# Fitting a nanobody to a DUF2190 family protein

Our target is a DUF2190 family protein from Comamonadaceae, possibly one domain of it: MTALNKDRTTPQRAADLVADPLAAGVVIFAGSMYVLDGLGNATPATADAAKPVRAVARKRSVQAEGDEQCDGAIGCFRFDNSEGGTAITRVHIGANAFAIDDQTVANAGTCIAGVILDVDEQGVWVRIGTRVPVEAGLAP

Our starting binder is this nanobody: QVQLVETGGGLVQPGGSLRLSCTASGFDFSSKLMTWYRQAPGKQRELVAVISSTGENTNYTDSVRGRFTISRDNTKNMVYLQMNSLKPEDTAVYYCNVIDNKSWGQGTQVTVSS

Predicted complex (target, then binder):
Amino acid sequence: MTALNKDRTTPQRAADLVADPLAAGVVIFAGSMYVLDGLGNATPATADAAKPVRAVARKRSVQAEGDEQCDGAIGCFRFDNSEGGTAITRVHIGANAFAIDDQTVANAGTCIAGVILDVDEQGVWVRIGTRVPVEAGLAP
Amino acid sequence: QVQLVETGGGLVQPGGSLRLSCTASGFDFSSKLMTWYRQAPGKQRELVAVISSTGENTNYTDSVRGRFTISRDNTKNMVYLQMNSLKPEDTAVYYCNVIDNKSWGQGTQVTVSS
């Protein structure tokens, strides 16, 4: 192990675009939320996913058709709102949204999508790809 | 049609325990997340706990974390809430529900009193 004793040219890249290898047999649609599985491979977000949403897919990817990776975007996106008691309202702004499928978010769940920025009749704006990983509790 | 039946409520002293049960029907239970809510008199219904379809993942509101445990039995279409170290603040009608559902059962009353 060696600490620096002179300047380093450190590579950089854009922070909001990612590419992740596809899990076997998956189809990820453009505009959908996806997570990384236990091997670090992209798979569609589901309500049961234990890991947070990784990114929003920029393109359709089909592993069985020879696609090797999912191209993703990190940023602020609008998703469909759940209904009933899990529906997000303005009181939930600043709390976590949870994915309940690859296009729908709720105020409760086990798959963190990101921080709720805004909600209106068109849907819920969520910051995907949080800057700080935090354990998420349920908002009351 | 979704049907939700809550049982197991009652009167208990502070520090006591209760186990609530929920029988669910009218949907594919084993594929859906299940939730518990509670509503105290004069207050809005609040989310208490959620459990993933397989039971492997759970989440709780901070006021109950460490005291309440949500579980499920997919062979019986049942959800449970084990409530330990009960406080007067836990007094409420408790409701189960399936995620993304608008209708409610009758609930079960839990009263924590000296």

Let's look at the site, numbering each chain sequentially rather than by an antibody scheme. It consists mostly of target loops, around D48, from S82 to T86 and from N107 to T110, with I100 on a strand. The binder's CDR1 and CDR2 meet target A47 and D48, CDR3 lies along the E83 loop, and the framework contributes too.

Every complex here is a computed model, so the binding outcomes drawn from them are predictions, not measurements. Each trial edits the running best, and its edits carry forward only if it ranks higher.

## Trial 1

We begin in CDR3 with D100N and K102Y, and the modelled interaction gets stronger. Binder D100 sat near the like charge of target E83. Asparagine removes that charge while keeping hydrogen bonds with target E83 and T86. Y102 gives up a salt bridge but still rests against target E83 and G84, and binder N101 gains a backbone hydrogen bond with target G85. Relieved repulsion may explain the gain, and both edits enter the running best.

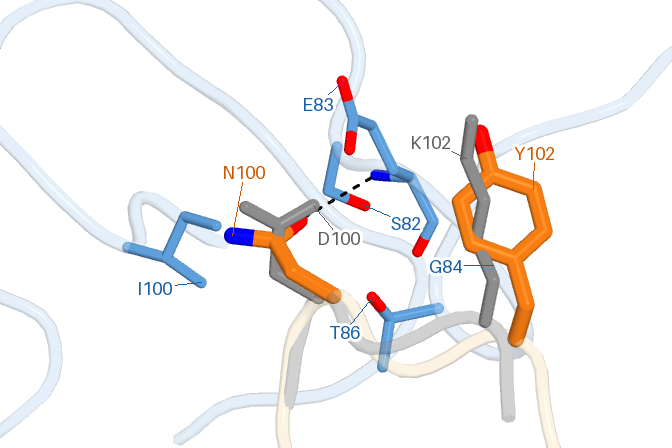
D100N and K102Y beside target E83, G84 and T86, with old side chains gray, new ones orange and target residues blue. The close-ups each come from a single predicted structure, whose polar contacts are dashed; a bond that most other predictions lack is treated as absent in the text.

## Trial 2

Staying in CDR3, I99F with N100P ranks far lower. F99 reaches additional target residues, A106 and A108, but P100 loses the hydrogen bonds with target E83 and T86. Proline has no backbone NH and restricts the loop's shape, which could outweigh the extra contact.

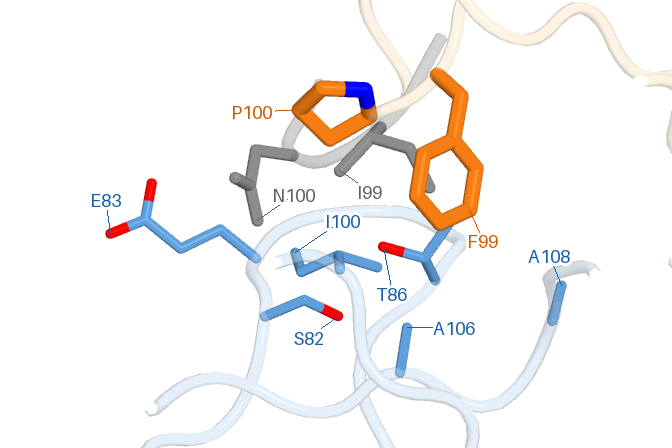
I99F and N100P near target E83, T86, I100 and A108.

## Trial 3

In CDR2, N57Y and T58N come out far behind in the prediction. Y57 still touches target A50 and T110, but the asparagine's hydrogen bond to the target D48 backbone is gone. N58 only grazes the target, so that lost bond is the likelier cause.

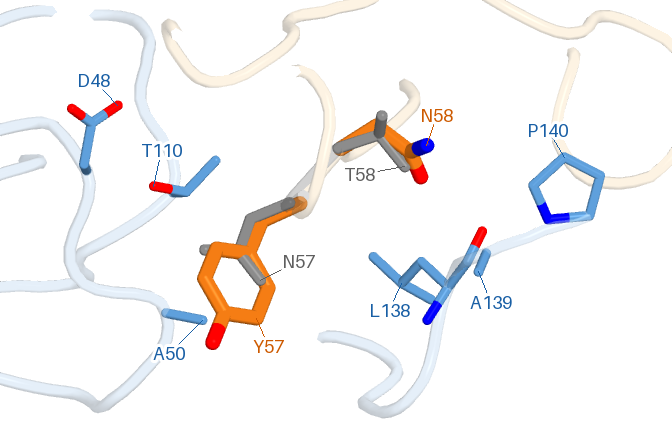
N57Y and T58N with target D48, A50 and T110.

## Trial 4

Next come S52Y in CDR2 and N101R and Y102F in CDR3. The design ranks far lower, and the model cannot place it reliably. Binder S52 sat against target D48, where a ring may not fit, but we have no new contacts to inspect.

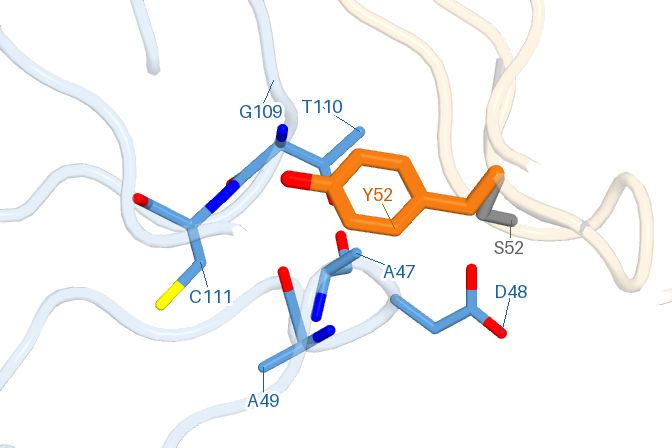
S52Y laid onto the earlier design's pose, near target A47, D48 and G109.

## Trial 5

Pair S52Y with T35Y in CDR1, and the prediction puts the design far behind, with no dependable binding arrangement. Small residues beside target D48 and A108 have both become bulky, so either could crowd the interface.

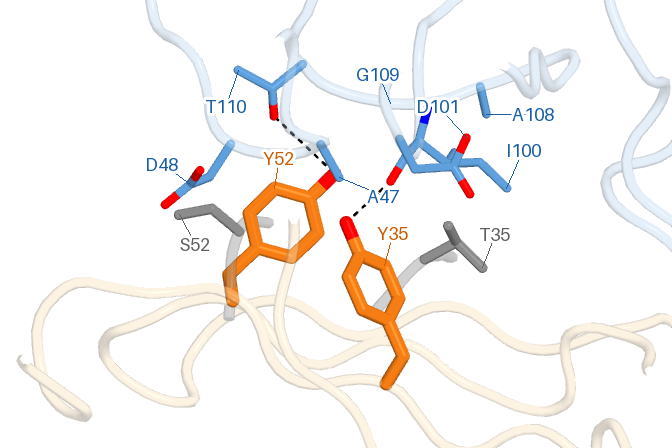
S52Y and T35Y near target D48, A108 and G109.

## Trial 6

With V50G in CDR2 and Y102Q in CDR3, the modelled interaction is about level. G50 loses valine's contact with target G109, and Q102 only brushes target E83 and G84. Binder L33 and T35 gain contacts along the target's A108 to T110 stretch, perhaps compensating. The running best stays.

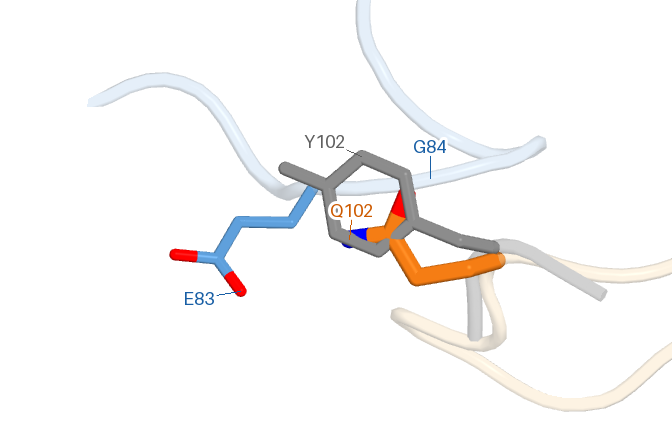
Y102Q beside target E83 and G84.

## Trial 7

V50T, S53T and N100K together leave the ranking essentially unchanged. T50's hydroxyl adds a hydrogen bond to the target G109 backbone, and T53 preserves serine's bonds to target D48. K100 keeps its backbone bond to target T86 but loses the bond to target E83, forming no salt bridge in return. Gains and losses may cancel.

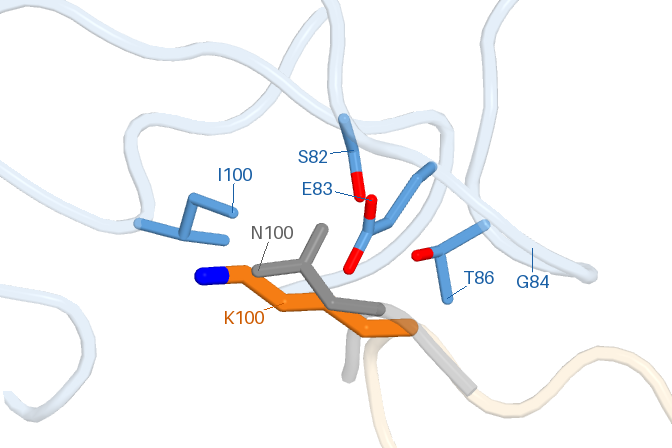
N100K near target S82, E83 and T86.

## Trial 8

Now take S52R, N100Q and Y102W, which rank far lower. No trustworthy complex emerges. Arginine might seem a natural partner for target D48, but all three edits enlarge residues already touching the target, so crowding is plausible.

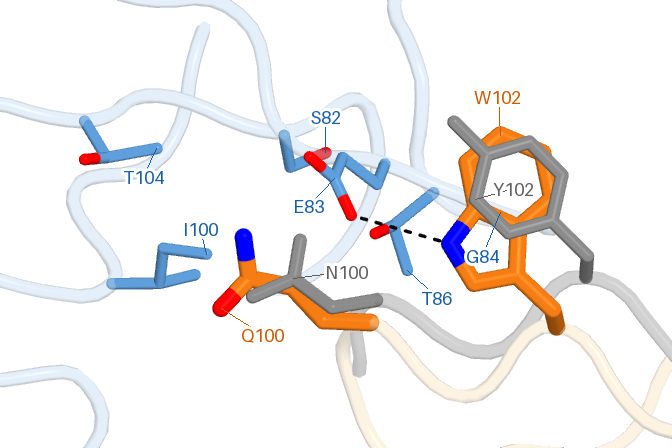
N100Q and Y102W near target E83, G84 and T86.

## Trial 9

L33Y, N57S and N100Y, one in each CDR, come out far behind in the prediction. Binder L33 touched target A47, while the asparagines hydrogen-bonded to the target's D48 and E83 loops. Disturbing both anchors could be costly, but the placement is too uncertain to tell.

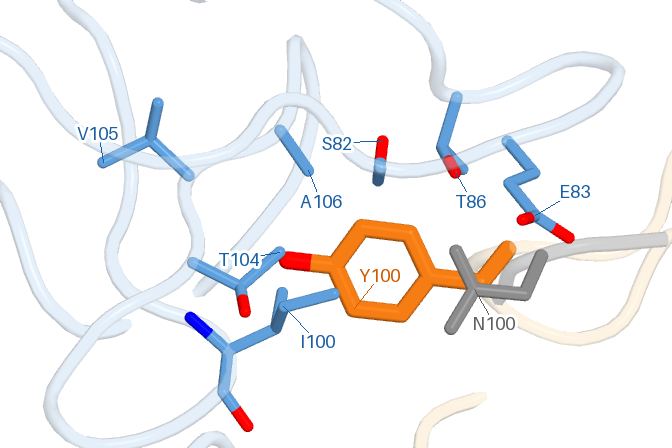
N100Y laid onto the earlier design's pose, near target E83, T86 and I100.

## Trial 10

With D28T in CDR1 and N59Y in CDR2, the modelled interaction gets stronger. Binder N59 lay against target A136 and G137. Tyrosine instead meets hydrophobic target F98 and I112 and hydrogen-bonds to target N96, suiting both its ring and its hydroxyl. Position 28 has no consistent contact before or after, so we infer that Y59 matters more. Both edits join the running best.

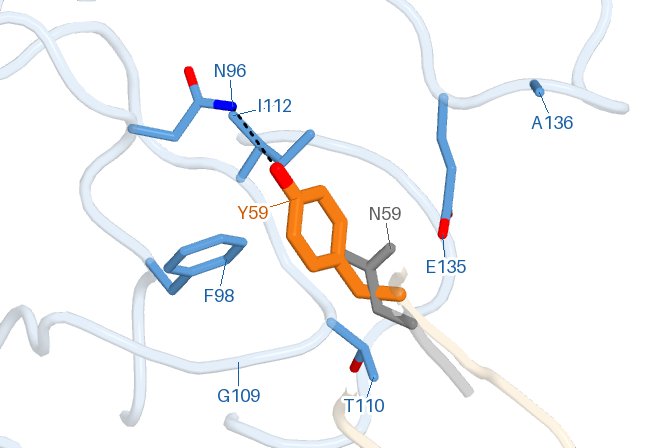
N59Y with target N96, F98 and I112.

## Trial 11

The combination of S52Y, T58K and N101L ranks far lower, leaving the binder's position unresolved. Binder T58 was peripheral, and N101 bonded to target G85 through its backbone. Suspicion falls on the ring at 52, since every design carrying it has lost its placement.

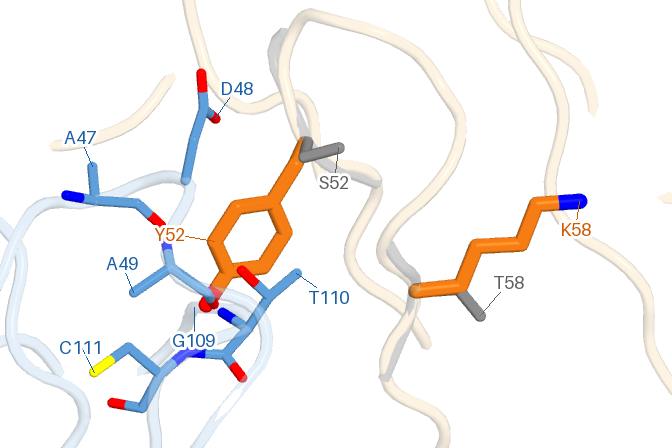
S52Y laid onto the earlier design's pose, near target D48, G109 and T110.

## Trial 12

Y59N and Y102K restore two starting residues, and the modelled interaction gets much weaker. N59 bonds to the target G109 backbone but abandons target N96, F98 and I112. K102 touches target E83 and G84 without recovering its salt bridge. This supports the value of Y59, though the edits are not separated.

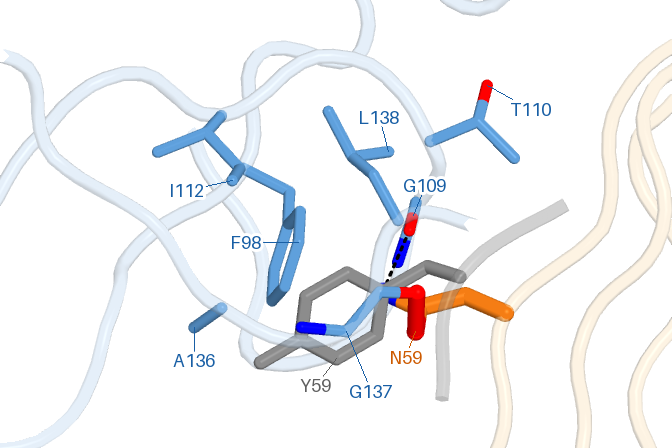
Y59N near target F98, G109, I112 and G137.

## Trial 13

Neighbouring CDR2 edits S52T and S53D come out far behind in the prediction. T52 keeps contact with target D48 and adds target T110. D53, however, replaces serine's hydrogen bonds to target D48 with a nearby like charge. That repulsion and lost bonding probably account for the drop.

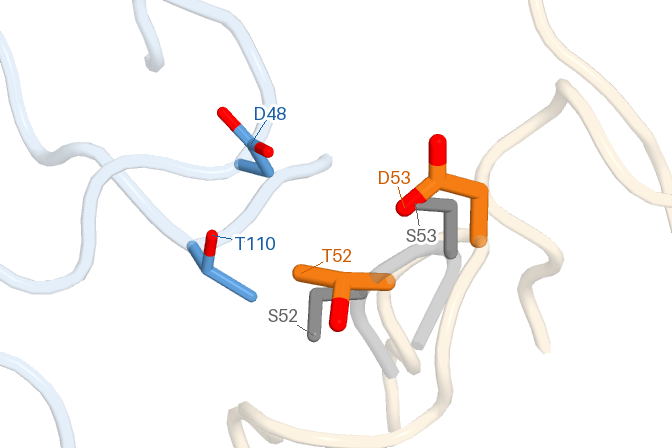
S52T and S53D beside target D48 and T110.

## Trial 14

For T58N with Y102L, the modelled interaction gets weaker. Binder position 58 skims target T110 either way, while L102 keeps target E83 but loses G84. A flat ring may cover this loop better, although the earlier tolerance of glutamine makes that an incomplete explanation.

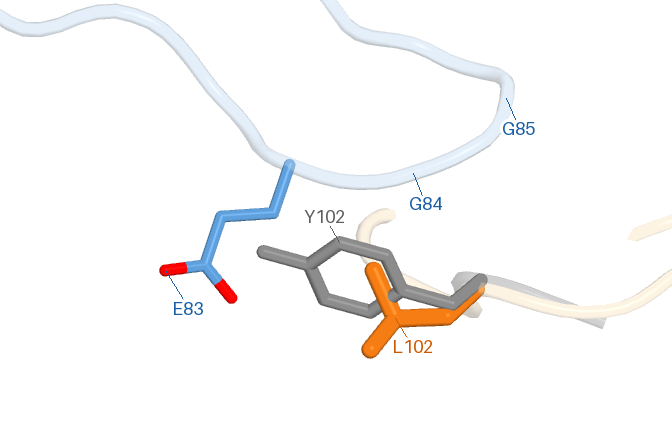
Y102L near target E83, G84 and G85.

## Trial 15

V50I and I51V, both in CDR2, rank far lower and yield no credible complex. Binder V50 sat against target A108, G109 and T110, while I51 had no regular target contact. Since glycine and threonine were tolerated at 50, isoleucine may be too large, or the neighbouring edit may disturb the loop.

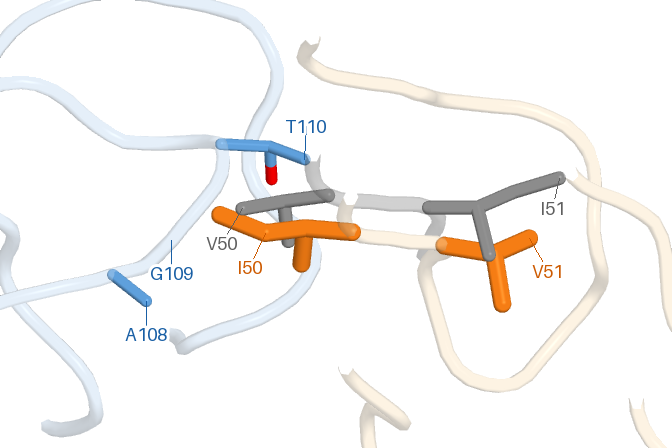
V50I and I51V near target A108, G109 and T110.

## Trial 16

L33V, S52L and S53F put the design far behind in the prediction, with no settled position on the target. Valine shortens the side chain facing target A47. The other edits replace small polar residues at target D48 with larger hydrophobic ones, probably a poor match for its carboxylate.

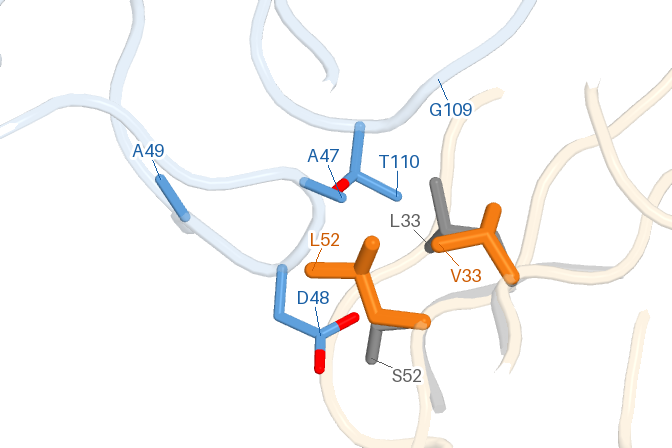
L33V and S52L laid onto the earlier design's pose, near target A47 and D48.

## Trial 17

With L33F, V50T and I99V, spread across the CDRs, the modelled interaction gets stronger. Where binder L33 touched only target A47, F33 also reaches target I100, A108 and G109, a largely nonpolar surface suited to a ring. T50 bonds to the target G109 backbone, and V99 touches target I100 as well as T86. No edit can take sole credit, and all three enter the running best.

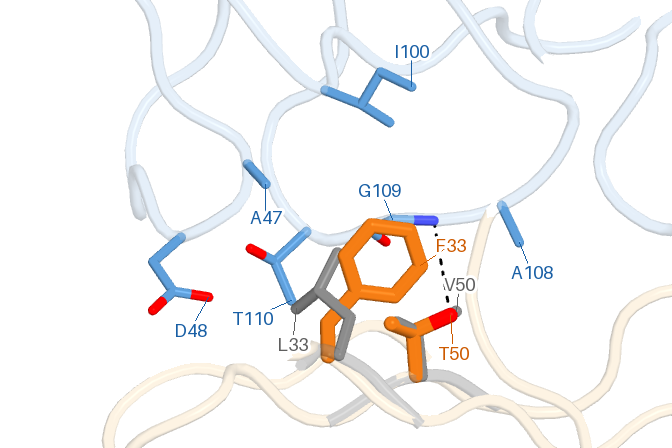
L33F and V50T with target A47, I100, A108 and G109.

## Trial 18

S53N, T58I and Y102V rank lower. N53 loses serine's hold on target D48, V102 loses target E83, and I58 remains peripheral. Binder F33 also shifts from target I100, A108 and G109 toward D48 and T110, suggesting that the CDR2 anchor helps seat the ring.

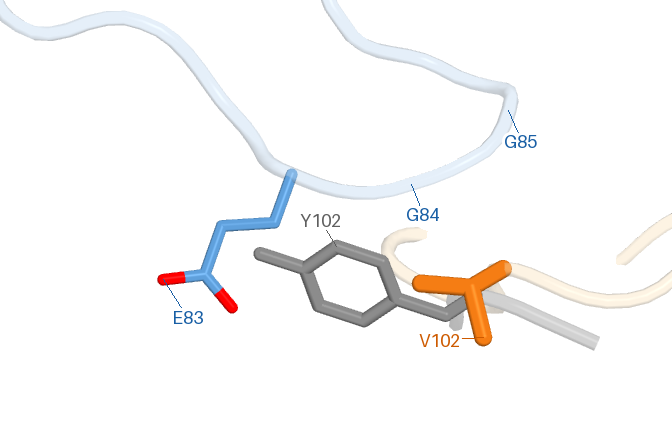
Y102V near target E83, G84 and G85.

## What this target wants

The overall best comes from trial 17 and ranks far higher than the start in the prediction. It carries D28T, L33F, V50T, N59Y, I99V, D100N and K102Y.

Here is its sequence: QVQLVETGGGLVQPGGSLRLSCTASGFTFSSKFMTWYRQAPGKQRELVATISSTGENTYYTDSVRGRFTISRDNTKNMVYLQMNSLKPEDTAVYYCNVVNNYSWGQGTQVTVSS

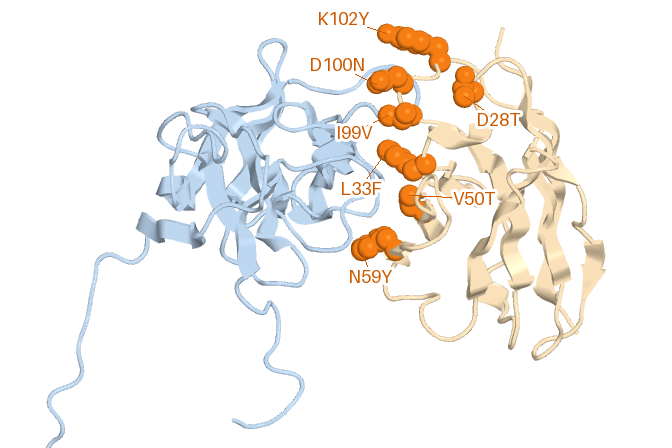
The final complex, with the target pale blue, the binder pale orange and side chains that differ from the start as orange spheres.

The predictions favor aromatic rings where the target offers nonpolar surface: binder F33 over target A47, I100 and A108, and binder Y59 against target F98 and I112. Nearby, they favor a compact residue at binder 50, with threonine able to bond to the target G109 backbone.

Around target D48, they favor small polar side chains: serine at binder 52, serine or threonine at 53, and asparagine at 57. In CDR3, the favored combination is V99 against target T86 and I100, neutral N100 bonding with the target's E83 loop, and Y102 covering target E83 and G84. Framework residues Y37, L47 and W104 complete the interface at target N107, F98 and G85, respectively.

The predictions argue against bulk at binder 52, acids at 53 or 100 facing the target's own acids, and proline at 100. Because the edits came in groups, each preference remains an inference.